Biochemist: The target is a YjjG-family noncanonical pyrimidine nucleotidase from a Flammeovirgaceae bacterium. Its sequence is: MESVTKLFFDLDHTLWDYDTNARATLLDLYSTFELARFFIDEIHFVQIFKQKNDQLWHRYNLGEIDKFEIRNHRFGYILNAVKNKDINLAQELSNQFIIECPRKKELMPNARKVLDKLSKDFELGIITNGFDETQHTKLKYSNIDHYFKWVVTSESSGYRKPARGIFDFTLDCSEGTQGDMVVIGDNLQTDILGANNAGWKSVWYNPQKESIRPCQLQVHDLIELPMLFL

The starting design is a 79-residue minibinder: GMTFKDLEAILNELRKKSIDKDPNVLIARGMQAAKDDPELGDAILKFLDSISDDDLDAFLKKQGLDVSAELFRMIFYMV

Predicted structure:
């Protein structure tokens, strides 16, 4: 990684612990909206959310739906799974989730320590498919916004990862060259595919140790990153 | 065994339902198709191993995919 000067991180599942923060938010919603009336228990509600939410974001990343399908209909699909068709409840859950979840503060293991170390020698940025407002809120409430010189979203660039356009936009706004740039992210189909096709370097963050990929540089814990760059 | 005509047919099916026409999104859909159907994934990988980089580069260029043969192969090894 000898020429790298600019490190671009994905946010969700890479730095910001989406699963932990979403679960905490869902437990709050479960209590507040008395969802025990409809779901077997809290675990049941969280599991259905994870299943439906992961499927929707996956379809978005593959170009099948836009992300407003997720924002507007996610909780409708979740309630339908327990045969509840209350449109007003679905909208209330969605509105409260969108406000509350981004304000959670949990980070992936060692994220802050690694950002502290890398920010001394590198310029740091965010490159994300998430909504502009929610990504800025996550950065603020987790107290990591000050590390990043650039925050590039699908809305601010007009493109989603892995589309070439978001990487070209990022290269342009950071005034870098392809050899200067690295993406660190957890998603092979968006972060890694997109960075590699744009001629950038990439590091796959693979904490679950999914499948051996001999041709792709990866780390299992963010603490390994300084050894790749320093 | 699989041919370039078979691979083209797969790519055309993947194009039909995408609202994002970016070539990289198409490739990401191909990765997912291979993951969802391991028999298909194995057939694609076996076919890619049987052909030259020059022939694959020509095919990818014909399909409008701005990706090298080497990177395209690596994508399917990552599945």
């Amino acid at each position: 990684m000898e020429s790298v000067t600019k490190l671009f991180f994905d946010l969700d599942h890479t730095l910001w612990d989406y699963d932990t923060n979403a679960r905490a938010t869902l437990l709050d919603l479960y209590s507040t909206f008395e969802l025990a009336r409809f779901f077997i228990d809290e675990i049941h509600f969280v599991q259905i959310f994870k299943q439906k939410n992961d499927q929707l974001w996956h379809r978005y990343n593959l170009g099948e739906i836009d992300k407003f399908e997720i924002r507007n209909h996610r909780f409708g699909y979740i309630l339908n799974a327990v045969k509840n068709k209350d449109i007003n409840l679905a909208q209330e859950l969605s509105n409260q989730f969108i406000i509350e979840c981004p304000r959670k503060k949990e980070l992936m293991p060692n994220a802050r320590k690694v950002l502290d170390k890398l920010s001394k020698d590198f310029e740091l940025g965010i490159i994300t498919n998430g909504f502009d407002e929610t990504q800025h809120t996550k950065l603020k409430y987790s107290n990591i916004d000050h590390y990043f010189k650039w925050v590039v979203t699908s809305e601010s660039s007009g493109y989603r990862k892995p589309a070439r356009g978001i990487f070209d936009f990022t290269l342009d706004c950071s005034e870098g060259t392809q050899g200067d740039m690295v993406v660190i992210g957890d998603n092979l189909q968006t972060d890694i595919l997109g960075a590699n096709n744009a001629g950038w370097k990439s590091v796959w963050y693979n904490p679950q140790k999914e499948s051996i990929r001999p041709c792709q540089l990866q780390v299992h814990d963010l603490i390994e990153l300084p050894m790749l760059f320093l | 065994g699989m041919t370039f005509k078979d691979l083209e047919a797969i790519l055309n099916e993947l194009r039909k339902k995408s609202i994002d026409k970016d070539p990289n999104v198409l490739i990401a859909r191909g990765m997912q198709a291979a993951k969802d159907d391991p028999e298909l994934g194995d057939a694609i990988l076996k076919f890619l191993d049987s052909i030259s980089d020059d022939d694959l580069d020509a095919f990818l260029k014909k399909q409008g995919l701005d990706v090298s043969a080497e990177l395209f192969r690596m994508i399917f090894y990552m599945v």

Where does it sit?

Structural biologist: Across target helices and loops, around His58 to Asp66, Arg160 to Arg164, Leu188 to Asn197, and Ile212 to Gln216. All structures and outcomes here are computed, with none confirmed by experiment.

Biochemist: Does the first trial, p.Met74Gln, enhance binding to the target?

Structural biologist: Yes, it enhances predicted binding and becomes the running best. Met74, in binder helix 5, only grazes target Cys215, and glutamine has no steady partner, so the contacts don't explain the gain.

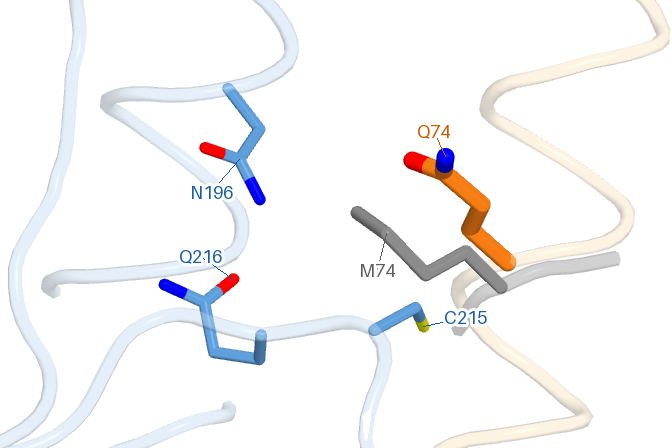
The binder's p.Met74Gln substitution, with the old side chain gray, the new one orange, and target Asn196, Cys215 and Gln216 blue. Dashes in these pictures mark polar contacts in a single prediction; some don't hold up in repeat predictions, and the text doesn't count them.

Biochemist: Does p.Arg29Lys/p.Met31Ile/p.Leu71Ile bind less well than the running best?

Structural biologist: Yes, far less well in the prediction. Beforehand, Arg29 in binder helix 2 hydrogen-bonds to the backbone of target Leu62 and forms a salt bridge with target Glu64. Binder Met31 and Leu71 rest against target Gln189 and Asn196, respectively. The variant cannot be placed reliably, and no single substitution can be blamed.

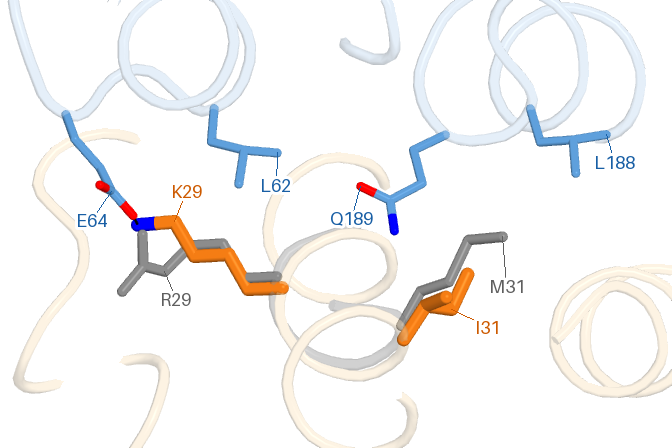
The p.Arg29Lys/p.Met31Ile substitutions beside target Leu62, Glu64, Leu188 and Gln189.

Biochemist: Can you tell me whether p.Ile19Arg improves or worsens binding?

Structural biologist: It worsens predicted binding. In the binder's loop, Ile19 makes a backbone-to-backbone hydrogen bond with target Gly63 and lies against target Glu64, Ile65 and Asp66. Arginine contacts only Glu64, bonding to its backbone. Binder Ser18 also loses its bond to target Gly63, and binder Asp20 its salt bridge with target Arg160. These losses may outweigh new contacts with target Ala163 and Arg164.

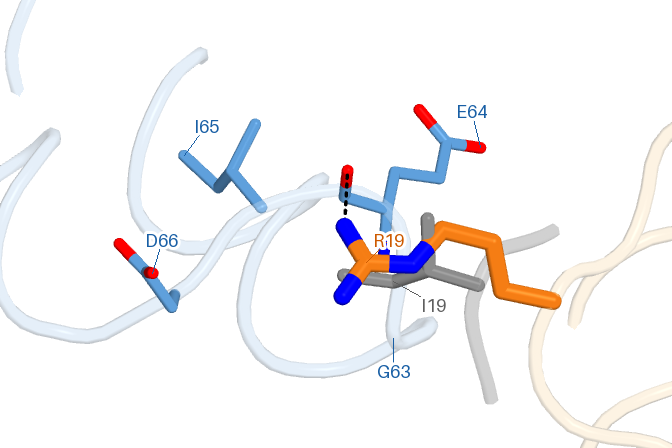
The p.Ile19Arg substitution beside target Gly63, Glu64, Ile65 and Asp66.

Biochemist: Does p.Ser18Asp/p.Arg29Asn/p.Met78Ile enhance binding?

Structural biologist: No, it greatly reduces predicted binding. Binder Ser18 and Arg29 originally bond to the target backbone at Gly63 and Leu62, while binder Met78 brushes the patch around target Ile192. Asparagine cannot replace arginine's salt bridge with target Glu64, which may contribute, but the variant has no dependable pose to inspect.

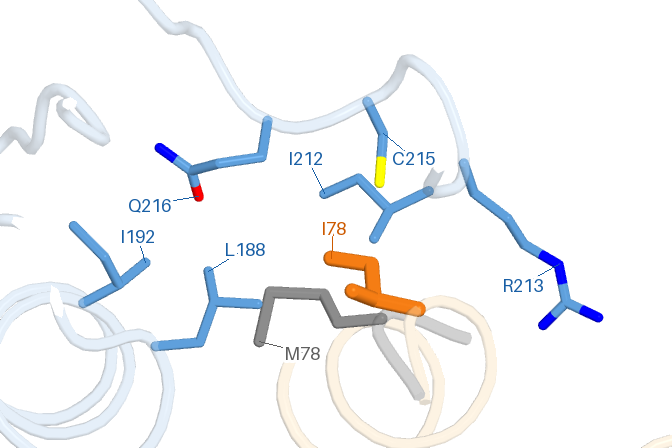
The p.Met78Ile substitution, overlaid on the earlier design's pose, near target Leu188, Ile192, Ile212 and Gln216.

Biochemist: Does p.Ile75Asp bind less well than the running best?

Structural biologist: No, it is predicted to bind better, and is carried forward with Gln74. Ile75, in binder helix 5, leans on target Leu193. Aspartate keeps that contact and adds a hydrogen bond to target Asn197, while binder Asn24 and Met31 also settle against Leu193. A short polar side chain seems to suit this spot, where a hydrophobic residue neighbours an amide.

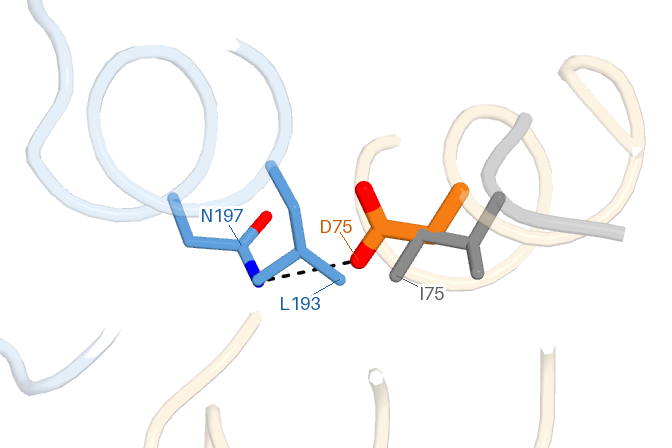
The p.Ile75Asp substitution beside target Leu193 and Asn197.

Biochemist: Does p.Lys17Arg/p.Leu71Phe/p.Asp75Glu improve or worsen binding?

Structural biologist: It sharply worsens computed binding. Binder position 17 stays peripheral, and Phe71 adds contact with target Leu193. The longer Glu75 forms a salt bridge with target Arg213 but gives up target Leu193 and Asn197. Binder Ala28 also loses its backbone bond to target Gln189, and binder Met78 its packing against target Ile192. The new contacts apparently don't compensate, though each substitution's share is unknown.

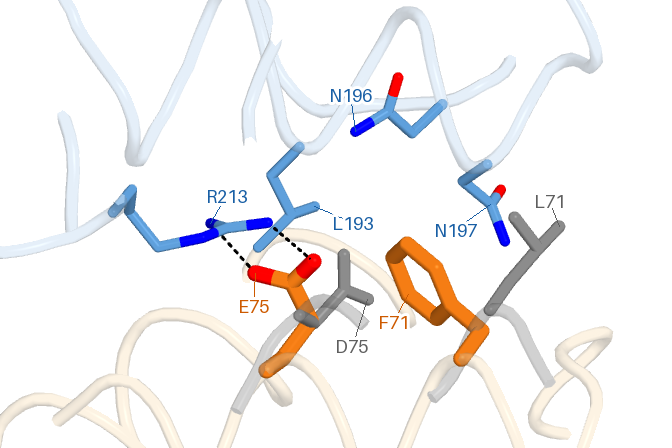
The p.Leu71Phe/p.Asp75Glu substitutions with target Leu193, Asn196, Asn197 and Arg213.

Biochemist: Does p.Ile19Leu/p.Asp20Glu/p.Val25Pro enhance binding?

Structural biologist: No, predicted binding falls steeply. In the running best, binder Ile19 and Asp20 hold target Gly63 and Arg160, and binder Val25 nestles against target Leu62 and Pro162. Proline lacks a backbone amide hydrogen and could distort helix 2, but the variant's placement is too uncertain to tell, and the loop substitutions may matter too.

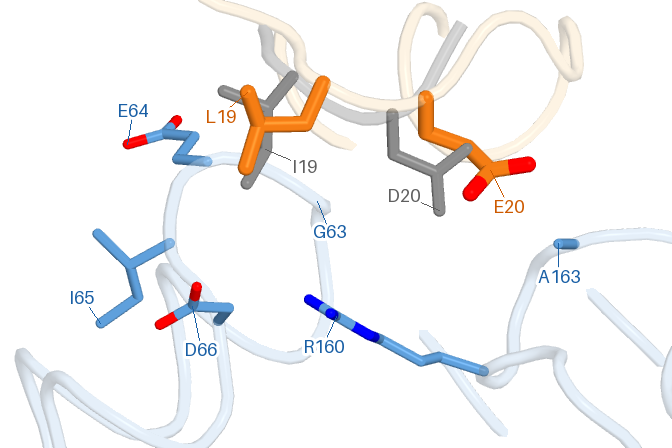
The p.Ile19Leu/p.Asp20Glu substitutions near target Gly63 to Asp66, Arg160 and Ala163.

Biochemist: Does p.Ser18His bind less well than the running best?

Structural biologist: Yes, less well, as modelled. Binder Ser18 hydrogen-bonds to the backbone of target Gly63, whereas histidine finds no lasting contact. Binder Asp20 also loses target Arg160, although contacts appear with target Ala163 and Arg164. The small hydroxyl probably positions this loop better than a bulky ring does.

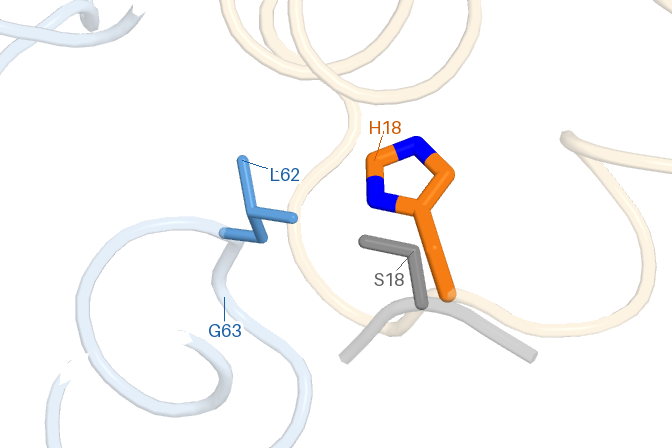
The p.Ser18His substitution beside target Leu62 and Gly63.

Biochemist: With Asp75 now in the binder, does p.Ile19Arg improve or worsen binding?

Structural biologist: Neither; the prediction looks neutral, and it isn't kept. Arginine loses isoleucine's packing but bonds to the backbones of target Gly63 and Glu64. Binder Ser18 again loses its hydrogen bond. This time, however, position 19 still holds Gly63 and binder Asp20 retains its salt bridge, which may explain the milder result.

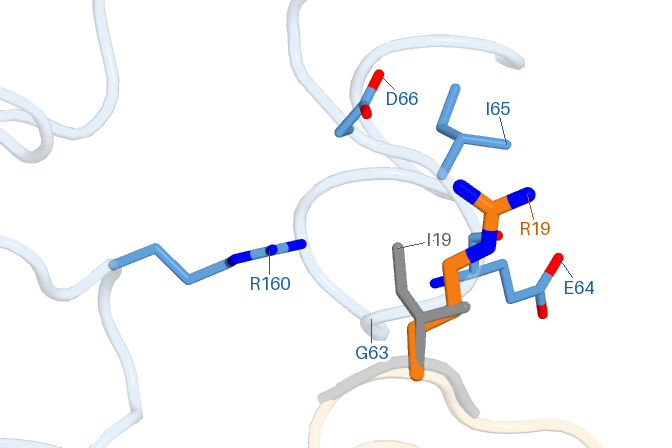
The p.Ile19Arg substitution with target Gly63 to Asp66 and Arg160.

Biochemist: Does p.Asp20Leu/p.Ile27Met/p.Arg29Gly enhance binding?

Structural biologist: No, it reduces predicted binding. Binder Leu20 touches target Gly63 and Arg160 but cannot form aspartate's salt bridge. Binder Met27 only skims target Leu193, where isoleucine sits snugly. Glycine at binder position 29 gives up the bond to target Leu62 and the salt bridge with target Glu64. Lost charge pairing is a plausible cause, though this trial doesn't isolate it.

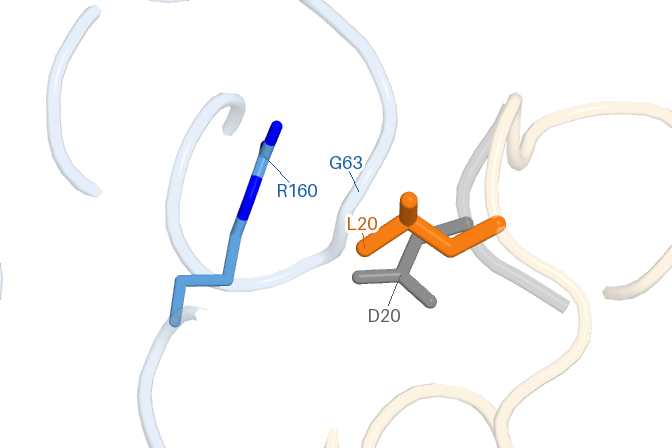
The p.Asp20Leu substitution beside target Gly63 and Arg160.

Biochemist: Does p.Met78Gln bind less well than the running best?

Structural biologist: Yes, it is expected to bind less well. Met78, in binder helix 5, lies against target Ile192, while glutamine contacts target Arg213 and Cys215 instead. Binder Ala28 also loses its bond to target Gln189. The nonpolar Ile192 probably favors methionine over a polar amide.

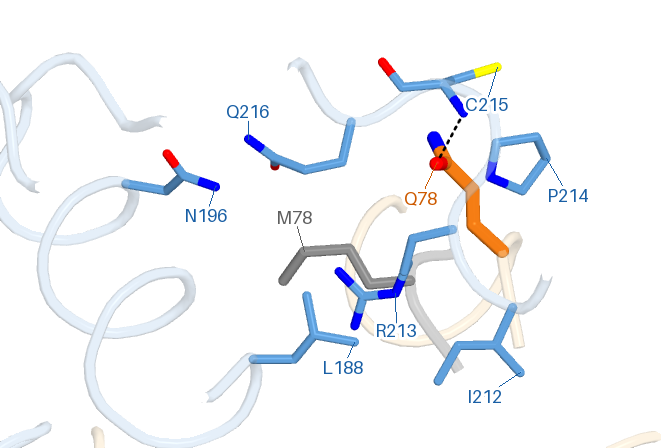
The p.Met78Gln substitution near target Leu188, Asn196 and Ile212 to Gln216.

Biochemist: Can you tell me whether p.Met2Leu/p.Asp57Asn/p.Tyr77Arg improves or worsens binding?

Structural biologist: It improves predicted binding, and all three join the running best. Binder positions 2 and 57 have no steady target contact before or after. Binder Tyr77 bonds through its backbone to target Arg213, whereas Arg77 merely brushes target Arg213 and Cys215. Binder Asp20 gains a backbone bond with target Gly63, while binder Asn24 and Gln32 lose some packing. These mixed changes don't clearly explain the gain or single out a substitution.

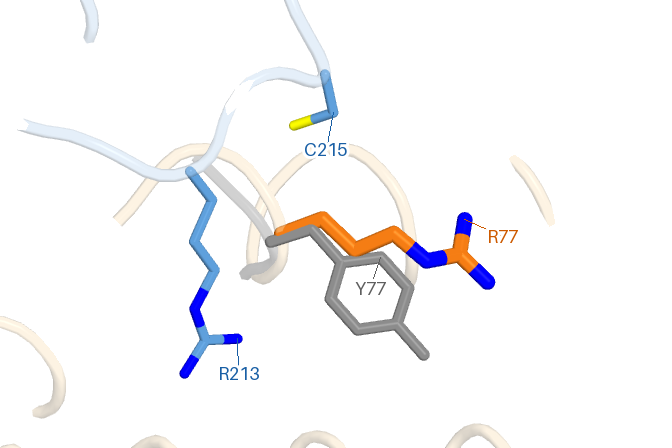
The p.Tyr77Arg substitution beside target Arg213 and Cys215.

Biochemist: Does p.Val79Ile enhance binding?

Structural biologist: No, predicted binding is essentially unaltered, so valine stays. Either residue at the binder's C-terminus bonds to target Arg213 through its backbone, which presumably makes the extra side-chain carbon unimportant.

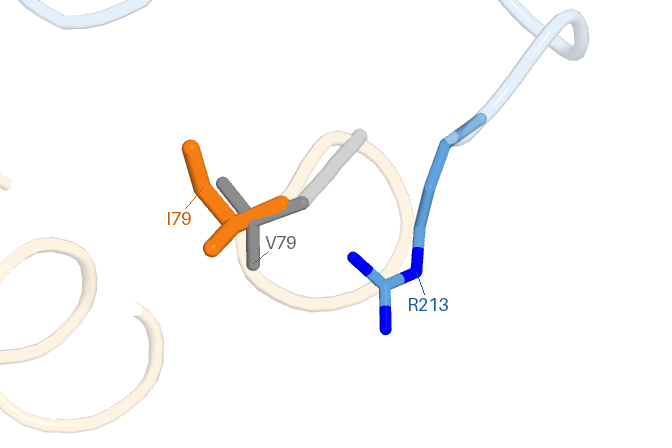
The p.Val79Ile substitution beside target Arg213.

Biochemist: Does p.Ile19Arg/p.Ile51Val/p.Glu70Asp bind less well than the running best?

Structural biologist: No, about as well in the prediction, and the running best stands. Binder Arg19 keeps the bond with target Gly63 and adds one to the backbone of target Glu64, but loses contact with target Ile65. Binder positions 51 and 70 lack steady target partners in either form. Again, arginine seems tolerable when the Gly63 pairing survives.

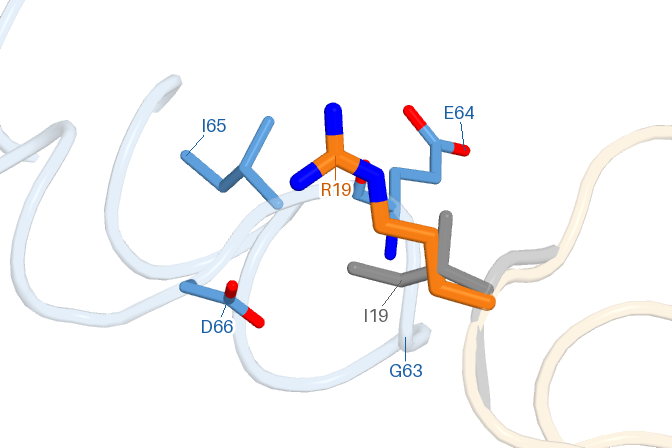
The p.Ile19Arg substitution alongside target Gly63, Glu64, Ile65 and Asp66.

Biochemist: Does p.Asp22Met/p.Gln32Asn/p.Phe76Asp improve or worsen binding?

Structural biologist: It greatly worsens predicted binding. Beforehand, binder Asp22 sits against target Ala163, and binder Gln32 hydrogen-bonds to target His58 and Gln189. The shorter asparagine might not reach them. Binder Phe76 has no steady target contact but might support the fold. Without a trustworthy pose for the variant, both ideas remain guesses.

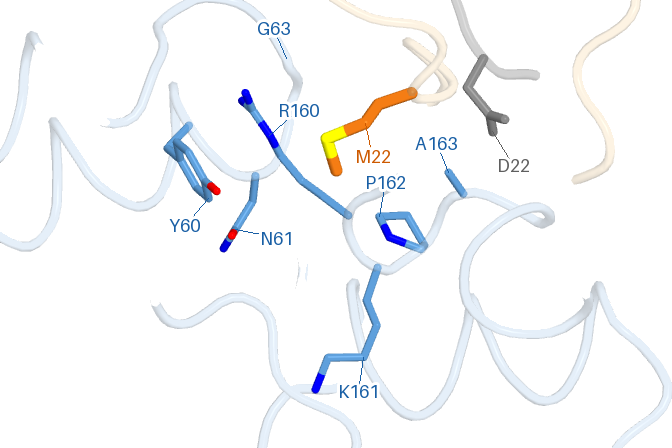
The p.Asp22Met substitution near target Asn61, Gly63, Arg160, Pro162 and Ala163.

Biochemist: Which design is best overall?

Structural biologist: The one carrying p.Met2Leu/p.Asp57Asn/p.Met74Gln/p.Ile75Asp/p.Tyr77Arg. It is predicted to bind far better than the start, with a confidently modelled interface. Its sequence is: GLTFKDLEAILNELRKKSIDKDPNVLIARGMQAAKDDPELGDAILKFLDSISDDDLNAFLKKQGLDVSAELFRQDFRMV

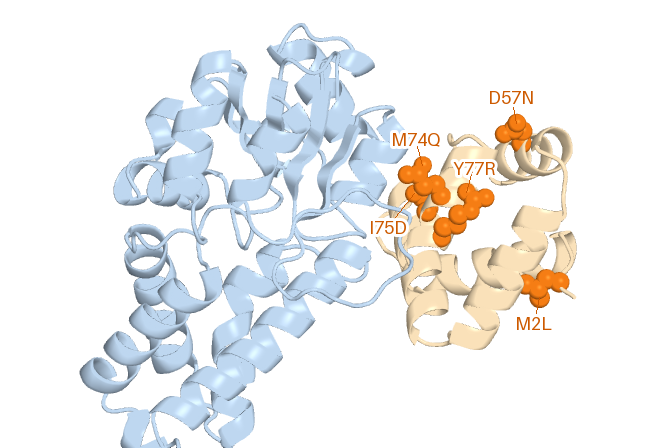
The whole final complex, with the target pale blue, the binder pale orange, and side chains that differ from the start as orange spheres.

Biochemist: So what does this target want from a binder?

Structural biologist: The predictions favor a binder loop that pairs with the backbone of target Gly63, with a small hydroxyl at 18, isoleucine at 19, and aspartate at 20 facing target Arg160. Arginine at 19 is neutral at best.

In binder helix 2, they favor keeping nonpolar Val25, Ile27 and Met31 against target Leu62, Pro162 and Leu193. Alongside these, binder Arg29 reaches target Glu64, and binder Gln32 reaches target His58 and Gln189, though none of these helix positions is varied alone. In helix 5, they favor glutamine over methionine at 74, a short hydrogen-bond acceptor at 75 for target Asn197, and methionine at 78 for target Ile192.

They argue against histidine at binder position 18 and glutamine at 78. More tentatively, because the evidence comes from combined substitutions, they argue against replacing binder Arg29, lengthening Asp75, shortening Gln32, or putting proline at 25.